The site on this GyrI-like domain-containing protein posed a problem of mixed chemistry. Methionines, tyrosines and aliphatic residues lay among charged side chains and loop backbone, so a binder had to cover nonpolar surface without stranding polar groups away from water. The binder was a nanobody, and each candidate was made from the current lead and compared with it. All structures were predicted, and every binding outcome was computed from their interfaces rather than measured.

Target sequence: MTIETIEVVETPYLYVDGEAPMDPALISREMDKAFTRLTAFLNAQKVTPEGSPMVVYHDYDPEKMVFRAAMHVSKTDACKAVGDVKADATPGGPVYTFTHIGPYSTLRDAYVAAESELAREGKILGIPTWEVYANDPARTRESELRTDVYSVVTAT

Starting nanobody: QVQLQESGGGLVQPGGSLRLSCAASGLLSSINVTSWYRQAPGKERELVATTRLNDGRTQYADSVKGRFTISRDNAKNTVSLQMNSLKPEDTAVYYCNLNDYSARSPGNYWGQGTQVTVSS

Residues were numbered sequentially along each chain, not by an antibody scheme. Edited positions always belonged to the binder.

The first candidate changed D to I at position 100, in CDR3. The starting design could not be placed reliably on the target, so D100 had no assignable contacts. Introducing the edit greatly increased predicted affinity, and the candidate became the current lead. I100 only grazed target M22, M65, R108 and V112, suggesting that losing the carboxylate mattered more than any new packing.

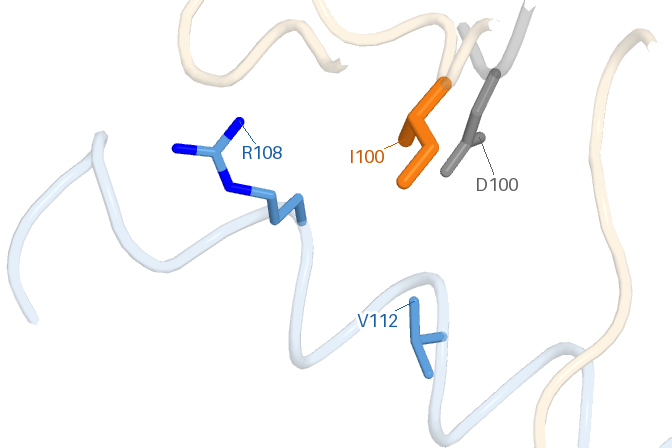
D to I at position 100 near target R108 and V112, with the old side chain gray, the new one orange and target residues blue. Each close-up shows one of several predicted models, with close polar atoms joined by dashes; the text follows the consensus of the predictions, so the two can differ.

The next candidate combined N to D at position 54, I to N at 100 and S to I at 105. N54, in CDR2, had hydrogen-bonded to the backbone of target L125 and G126, I100 had made light contacts, and binder S105 had bonded to the backbone of target Y104, S105 and R108. This variant's predicted affinity fell sharply, and it was discarded. No reliable pose remained. Lost backbone hydrogen bonds were a plausible cause, although no edit was isolated.

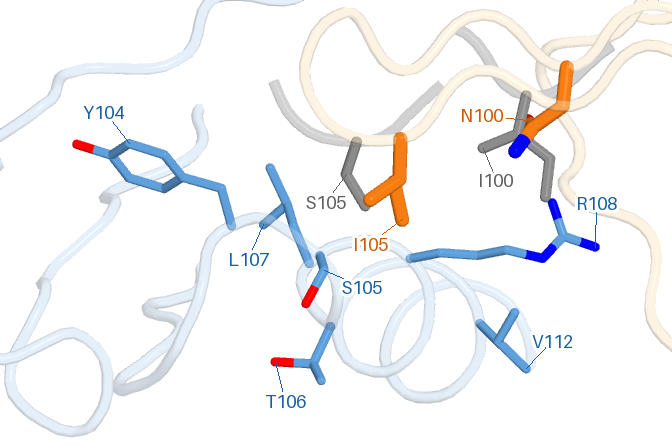
S to I at position 105 and I to N at 100, with target Y104 through R108.

Another candidate changed S to I at position 29 and I to L at 31, both in CDR1, and R to F at 52. S29 had hydrogen-bonded to the target V112 backbone, I31 had brushed target E115, and R52 had skimmed target H58, Y60 and I127. The variant was expected to bind more tightly than the current lead and replaced it. I29 had no steady partner, L31 lay against target V112 and E115, and F52 rested on target Y60 and P62. A phenyl ring plausibly suited those tyrosine and proline rings, but the gain belonged to the edits jointly.

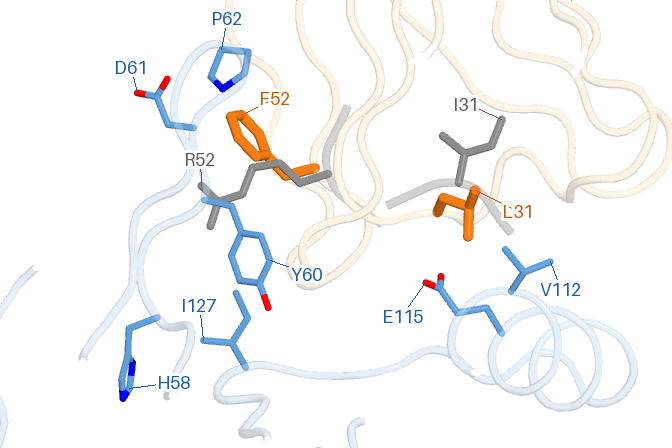
R to F at position 52 and I to L at 31, with target Y60, P62, V112 and E115.

S to I at position 102 replaced a serine that contacted target Y111 and hydrogen-bonded to target E131. With this edit, modelled binding held steady, and the current lead was retained. I102 packed against target L107, R108 and Y111, so added nonpolar contact may have offset the lost hydrogen bond.

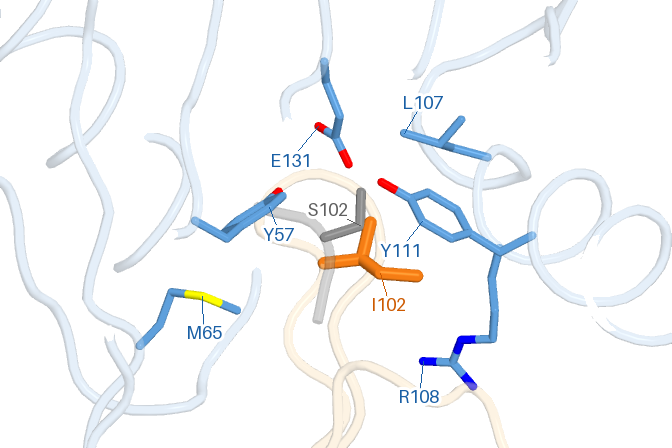
S to I at position 102, with target L107, R108, Y111 and E131.

S to I at position 102 was then combined with R to K at 104 and S to D at 105. R104 had lain against target M31, Y104 and Y133, while binder S105 had bonded to the backbone around target L107 and R108. Following these edits, the binder was predicted to bind more tightly, and all three were carried forward. I102 packed as before, K104 kept the arginine's partners, and D105 bonded to the backbone of target L107 and R108. Aspartate often suits the exposed amides at the start of a helix, which may have helped here. Since I102 alone had been neutral, the gain probably required at least one of the other edits.

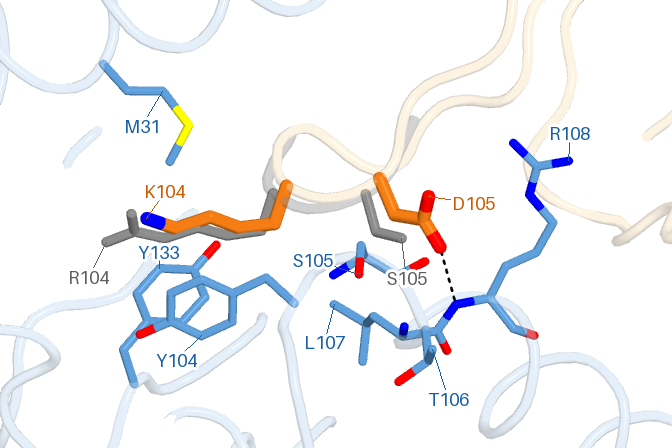
S to D at position 105 and R to K at 104, with target M31, Y104, L107, R108 and Y133.

The following candidate changed D to N at position 55, N to L at 99 and Y to L at 101. D55 had touched target I127, and N99 had contacted target M22 and bonded to the target P62 backbone. Y101 had packed among target Y60, K64, M65 and V66, hydrogen-bonding to the backbone of target D61, K64 and V66. Introducing these edits decreased computed affinity, and they were dropped. N55 made only glancing contacts, and the leucines packed without hydrogen bonds, possibly leaving the target loop less well anchored.

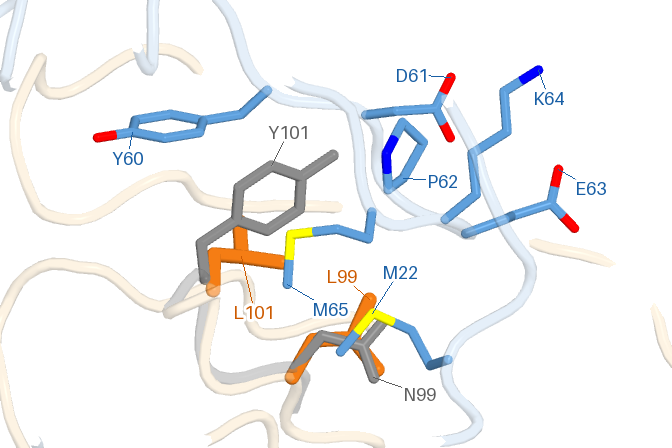
Y to L at position 101 and N to L at 99, with target M22 and Y60 through M65.

Y to L at position 101 was also tried with R to K at 57 and A to V at 103. R57 had formed a salt bridge with target D59, and A103 had sat against target M31, Y57 and M65. The variant's predicted affinity was maintained, and the current lead stayed. The salt bridge and the tyrosine's hydrogen bonds disappeared, but V103 additionally reached target I27, V55 and F67. Fuller occupation of this hydrophobic pocket may have compensated.

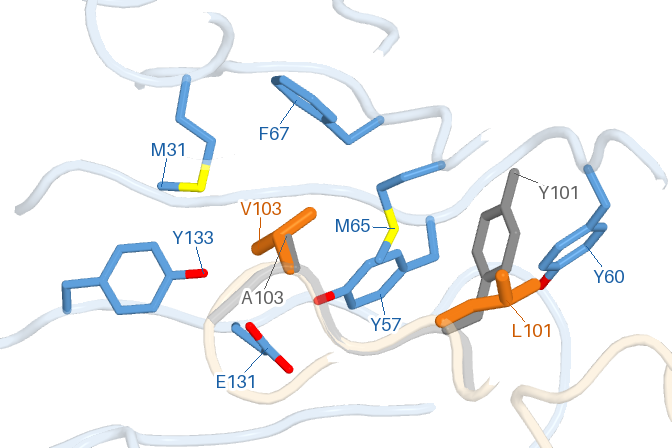
A to V at position 103 and Y to L at 101, with target M31, Y57, Y60, M65 and F67.

Next came N to V at position 54, R to K at 57 and N to L at 108. N54 had hydrogen-bonded to target Y60 and touched target I127, R57 had paired with target D59, and N108 had contacted target M22. This variant was expected to bind far less tightly than the current lead and was set aside. L108 still met target M22, but V54 lost target Y60, K57 had no steady partner, and some CDR1 contacts vanished. Because K57 had appeared in a neutral combination, position 54 was a reasonable, though unproven, suspect.

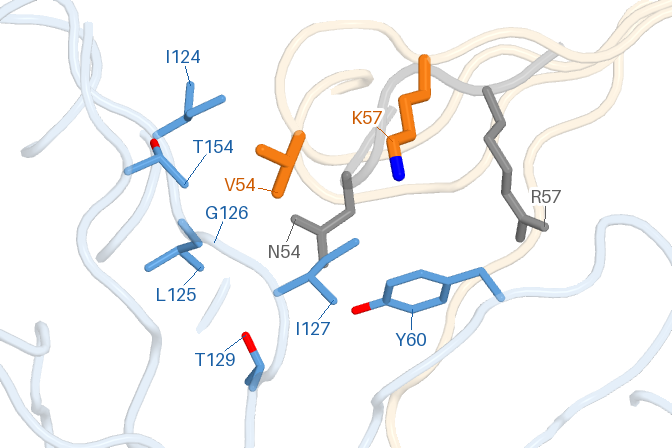
N to V at position 54 and R to K at 57, with target Y60, G126 and I127.

N to L at position 99 was then made alone, replacing the residue that touched target M22 and bonded to the target P62 backbone. With this edit, predicted binding was essentially unchanged, and it was not adopted. L99 packed against both residues, so the hydrogen bond appeared dispensable. The earlier loss involving L99 more likely arose from position 55, position 101 or the combination.

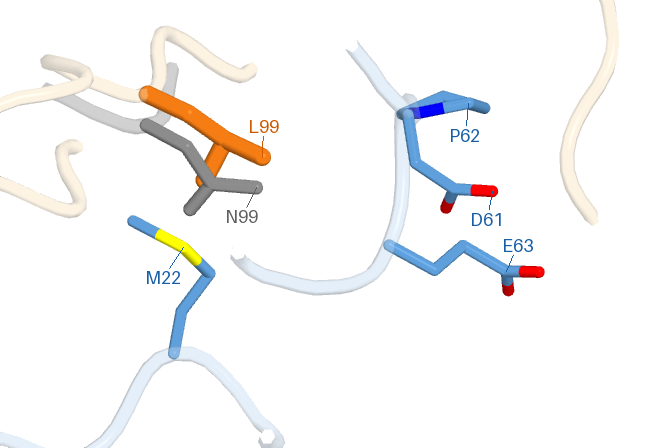
N to L at position 99, with target M22 and P62.

P to D at position 106 replaced a proline that rested on target P24 and I27 and bonded through its backbone to target R108. Following this edit, the binder was predicted to bind far less tightly, and proline was kept. The variant could not be placed reliably. A charge beside nonpolar residues, a more flexible CDR3, or both could have been responsible.

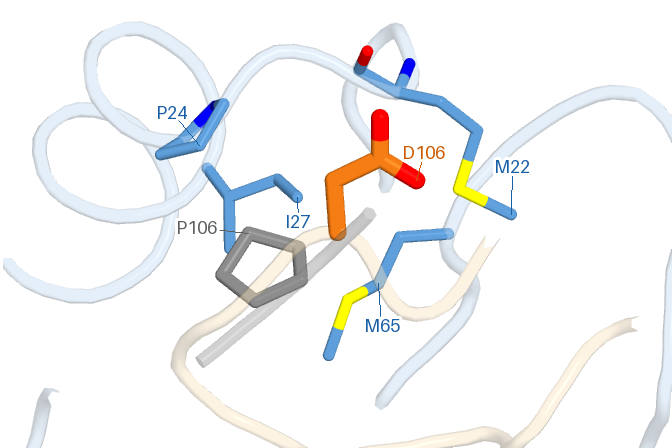
P to D at position 106, with target M22, P24 and I27.

A further candidate changed I to T at position 102, A to P at 103 and D to S at 105. I102 had contacted target L107, R108 and Y111, the A103 backbone had bonded to target Y57, and D105 had engaged the start of the target helix. Introducing these edits greatly decreased modelled affinity, and none was kept. T102 bonded to target E131 and binder S105 to target backbone, while P103 filled the pocket but lost the bond to target Y57. Proline lacks an amide hydrogen and restricts the backbone, making it the likeliest cause, particularly as serine had previously served at both other positions.

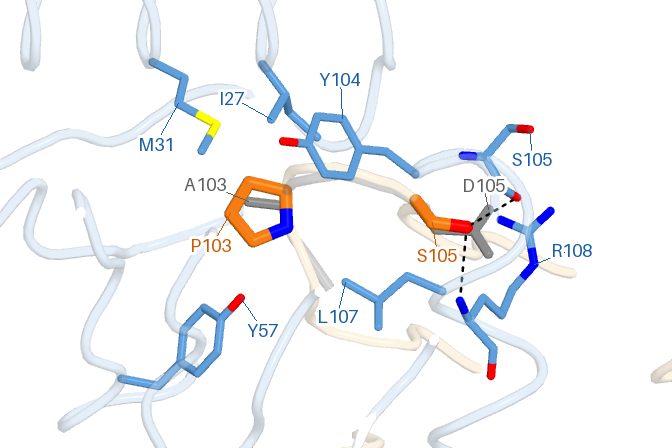
A to P at position 103 and D to S at 105, with target M31, Y57, L107 and R108.

N to W at position 54 was combined with Y to R at 101 and G to I at 107. N54 and Y101 had both engaged the loop containing target Y60, and G107 had lightly touched target M22 and R108. The variant's computed affinity dropped steeply, leaving the current lead in place. Without a dependable pose, contacts could not explain the result, although crowding by larger side chains was conceivable.

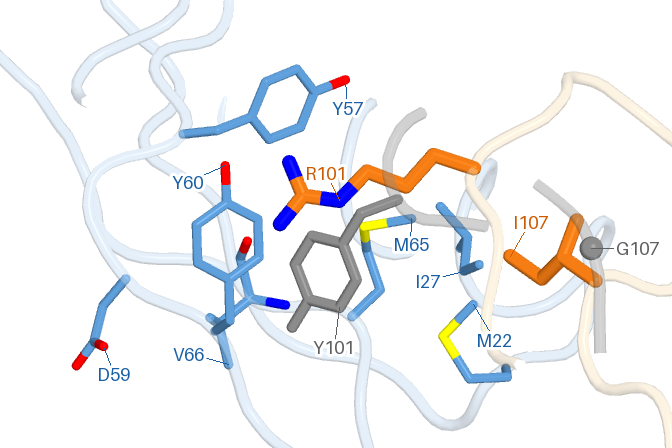
Y to R at position 101 and G to I at 107, laid onto the earlier design's pose, with target M22, Y60, M65 and V66.

I to S at position 100 altered a residue that now lay against target R108. The variant was expected to bind about as well as the current lead, which was retained. S100 merely brushed target M22, M65 and R108. Tolerance of both serine and isoleucine supported the inference that the initial gain came from removing aspartate.

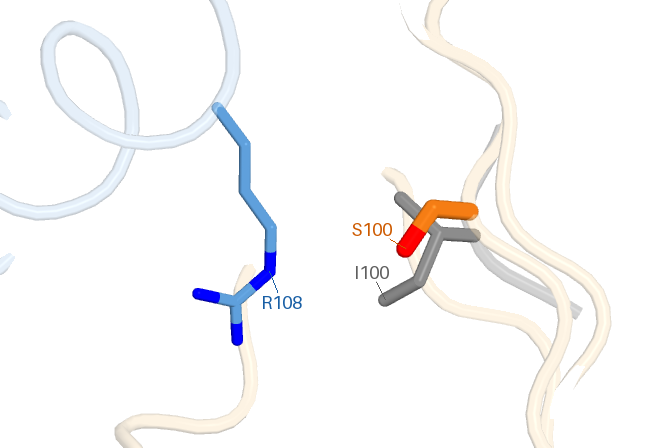
I to S at position 100, with target R108.

Another candidate changed Y to H at position 101, K to H at 104 and D to F at 105. Y101 had gripped the target loop around K64, K104 had contacted target M31, Y104 and Y133, and D105 had bonded to target backbone. With these edits, predicted binding weakened, and they were not kept. H101 lost target V66, H104 left target M31 while bonding to target Y133, and F105 packed without hydrogen bonds. Any of these changes could have contributed.

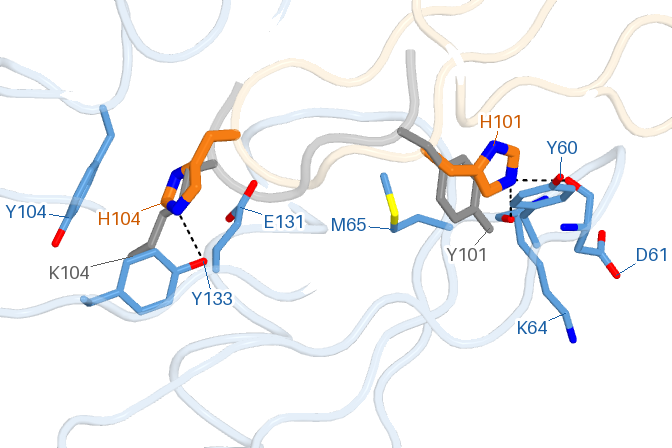
Y to H at position 101 and K to H at 104, with target Y60, K64, Y104 and Y133.

K to D at position 104 reversed the charge of the residue lying against target M31, Y104 and Y133. Following this edit, the binder was predicted to bind much less tightly, and lysine remained. D104 touched only target Y104, and CDR1 contacts shifted. Aspartate probably lacked the reach of lysine or arginine, and its negative charge may have suited the aromatic surroundings poorly.

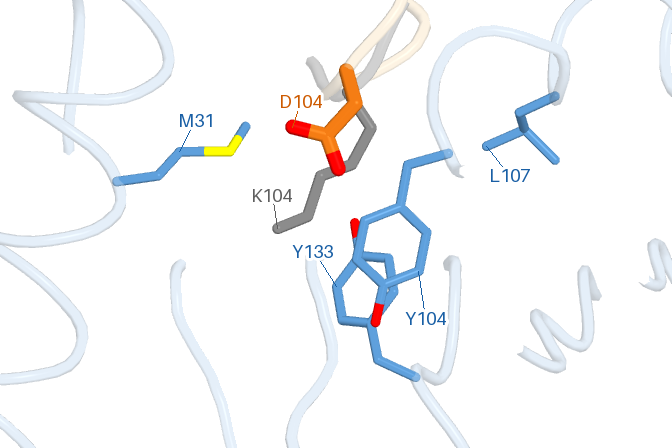
K to D at position 104, with target M31, Y104 and Y133.

The best design overall was the fifth candidate, which carried I29, L31, F52, I100, I102, K104 and D105. Its interface was modelled with confidence, and it was predicted to bind far more tightly than the start.

Final nanobody: QVQLQESGGGLVQPGGSLRLSCAASGLLISLNVTSWYRQAPGKERELVATTFLNDGRTQYADSVKGRFTISRDNAKNTVSLQMNSLKPEDTAVYYCNLNIYIAKDPGNYWGQGTQVTVSS

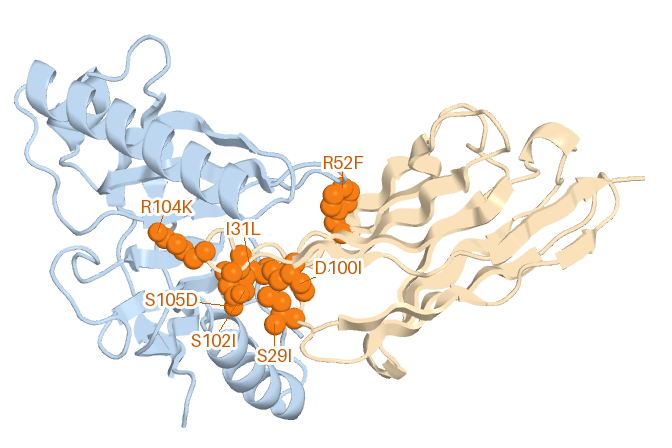
The final complex, with the target pale blue, the binder pale orange and side chains that differ from the start as orange spheres.

Overall, the predictions favored an interface centered on binder positions 101 to 106. Single edits gave the clearest support to a long, positive side chain at 104, against target M31, Y104 and Y133, and to proline at 106, against target P24 and I27. Combined edits suggested tyrosine at 101 to engage loop backbone, a small nonpolar residue with a free amide at 103, and a short hydrogen-bonding residue at 105. Around this core, the favored design placed F52 and N54 on target Y60 and aliphatic CDR1 residues near target Y111 and V112. Position 99 accepted asparagine or leucine, and positions 100 and 102 accepted serine or isoleucine. The predictions disfavored aspartate at 100, 104 or 106 and, less certainly, proline at 103, bulky hydrophobic residues at 105 and replacement of N54.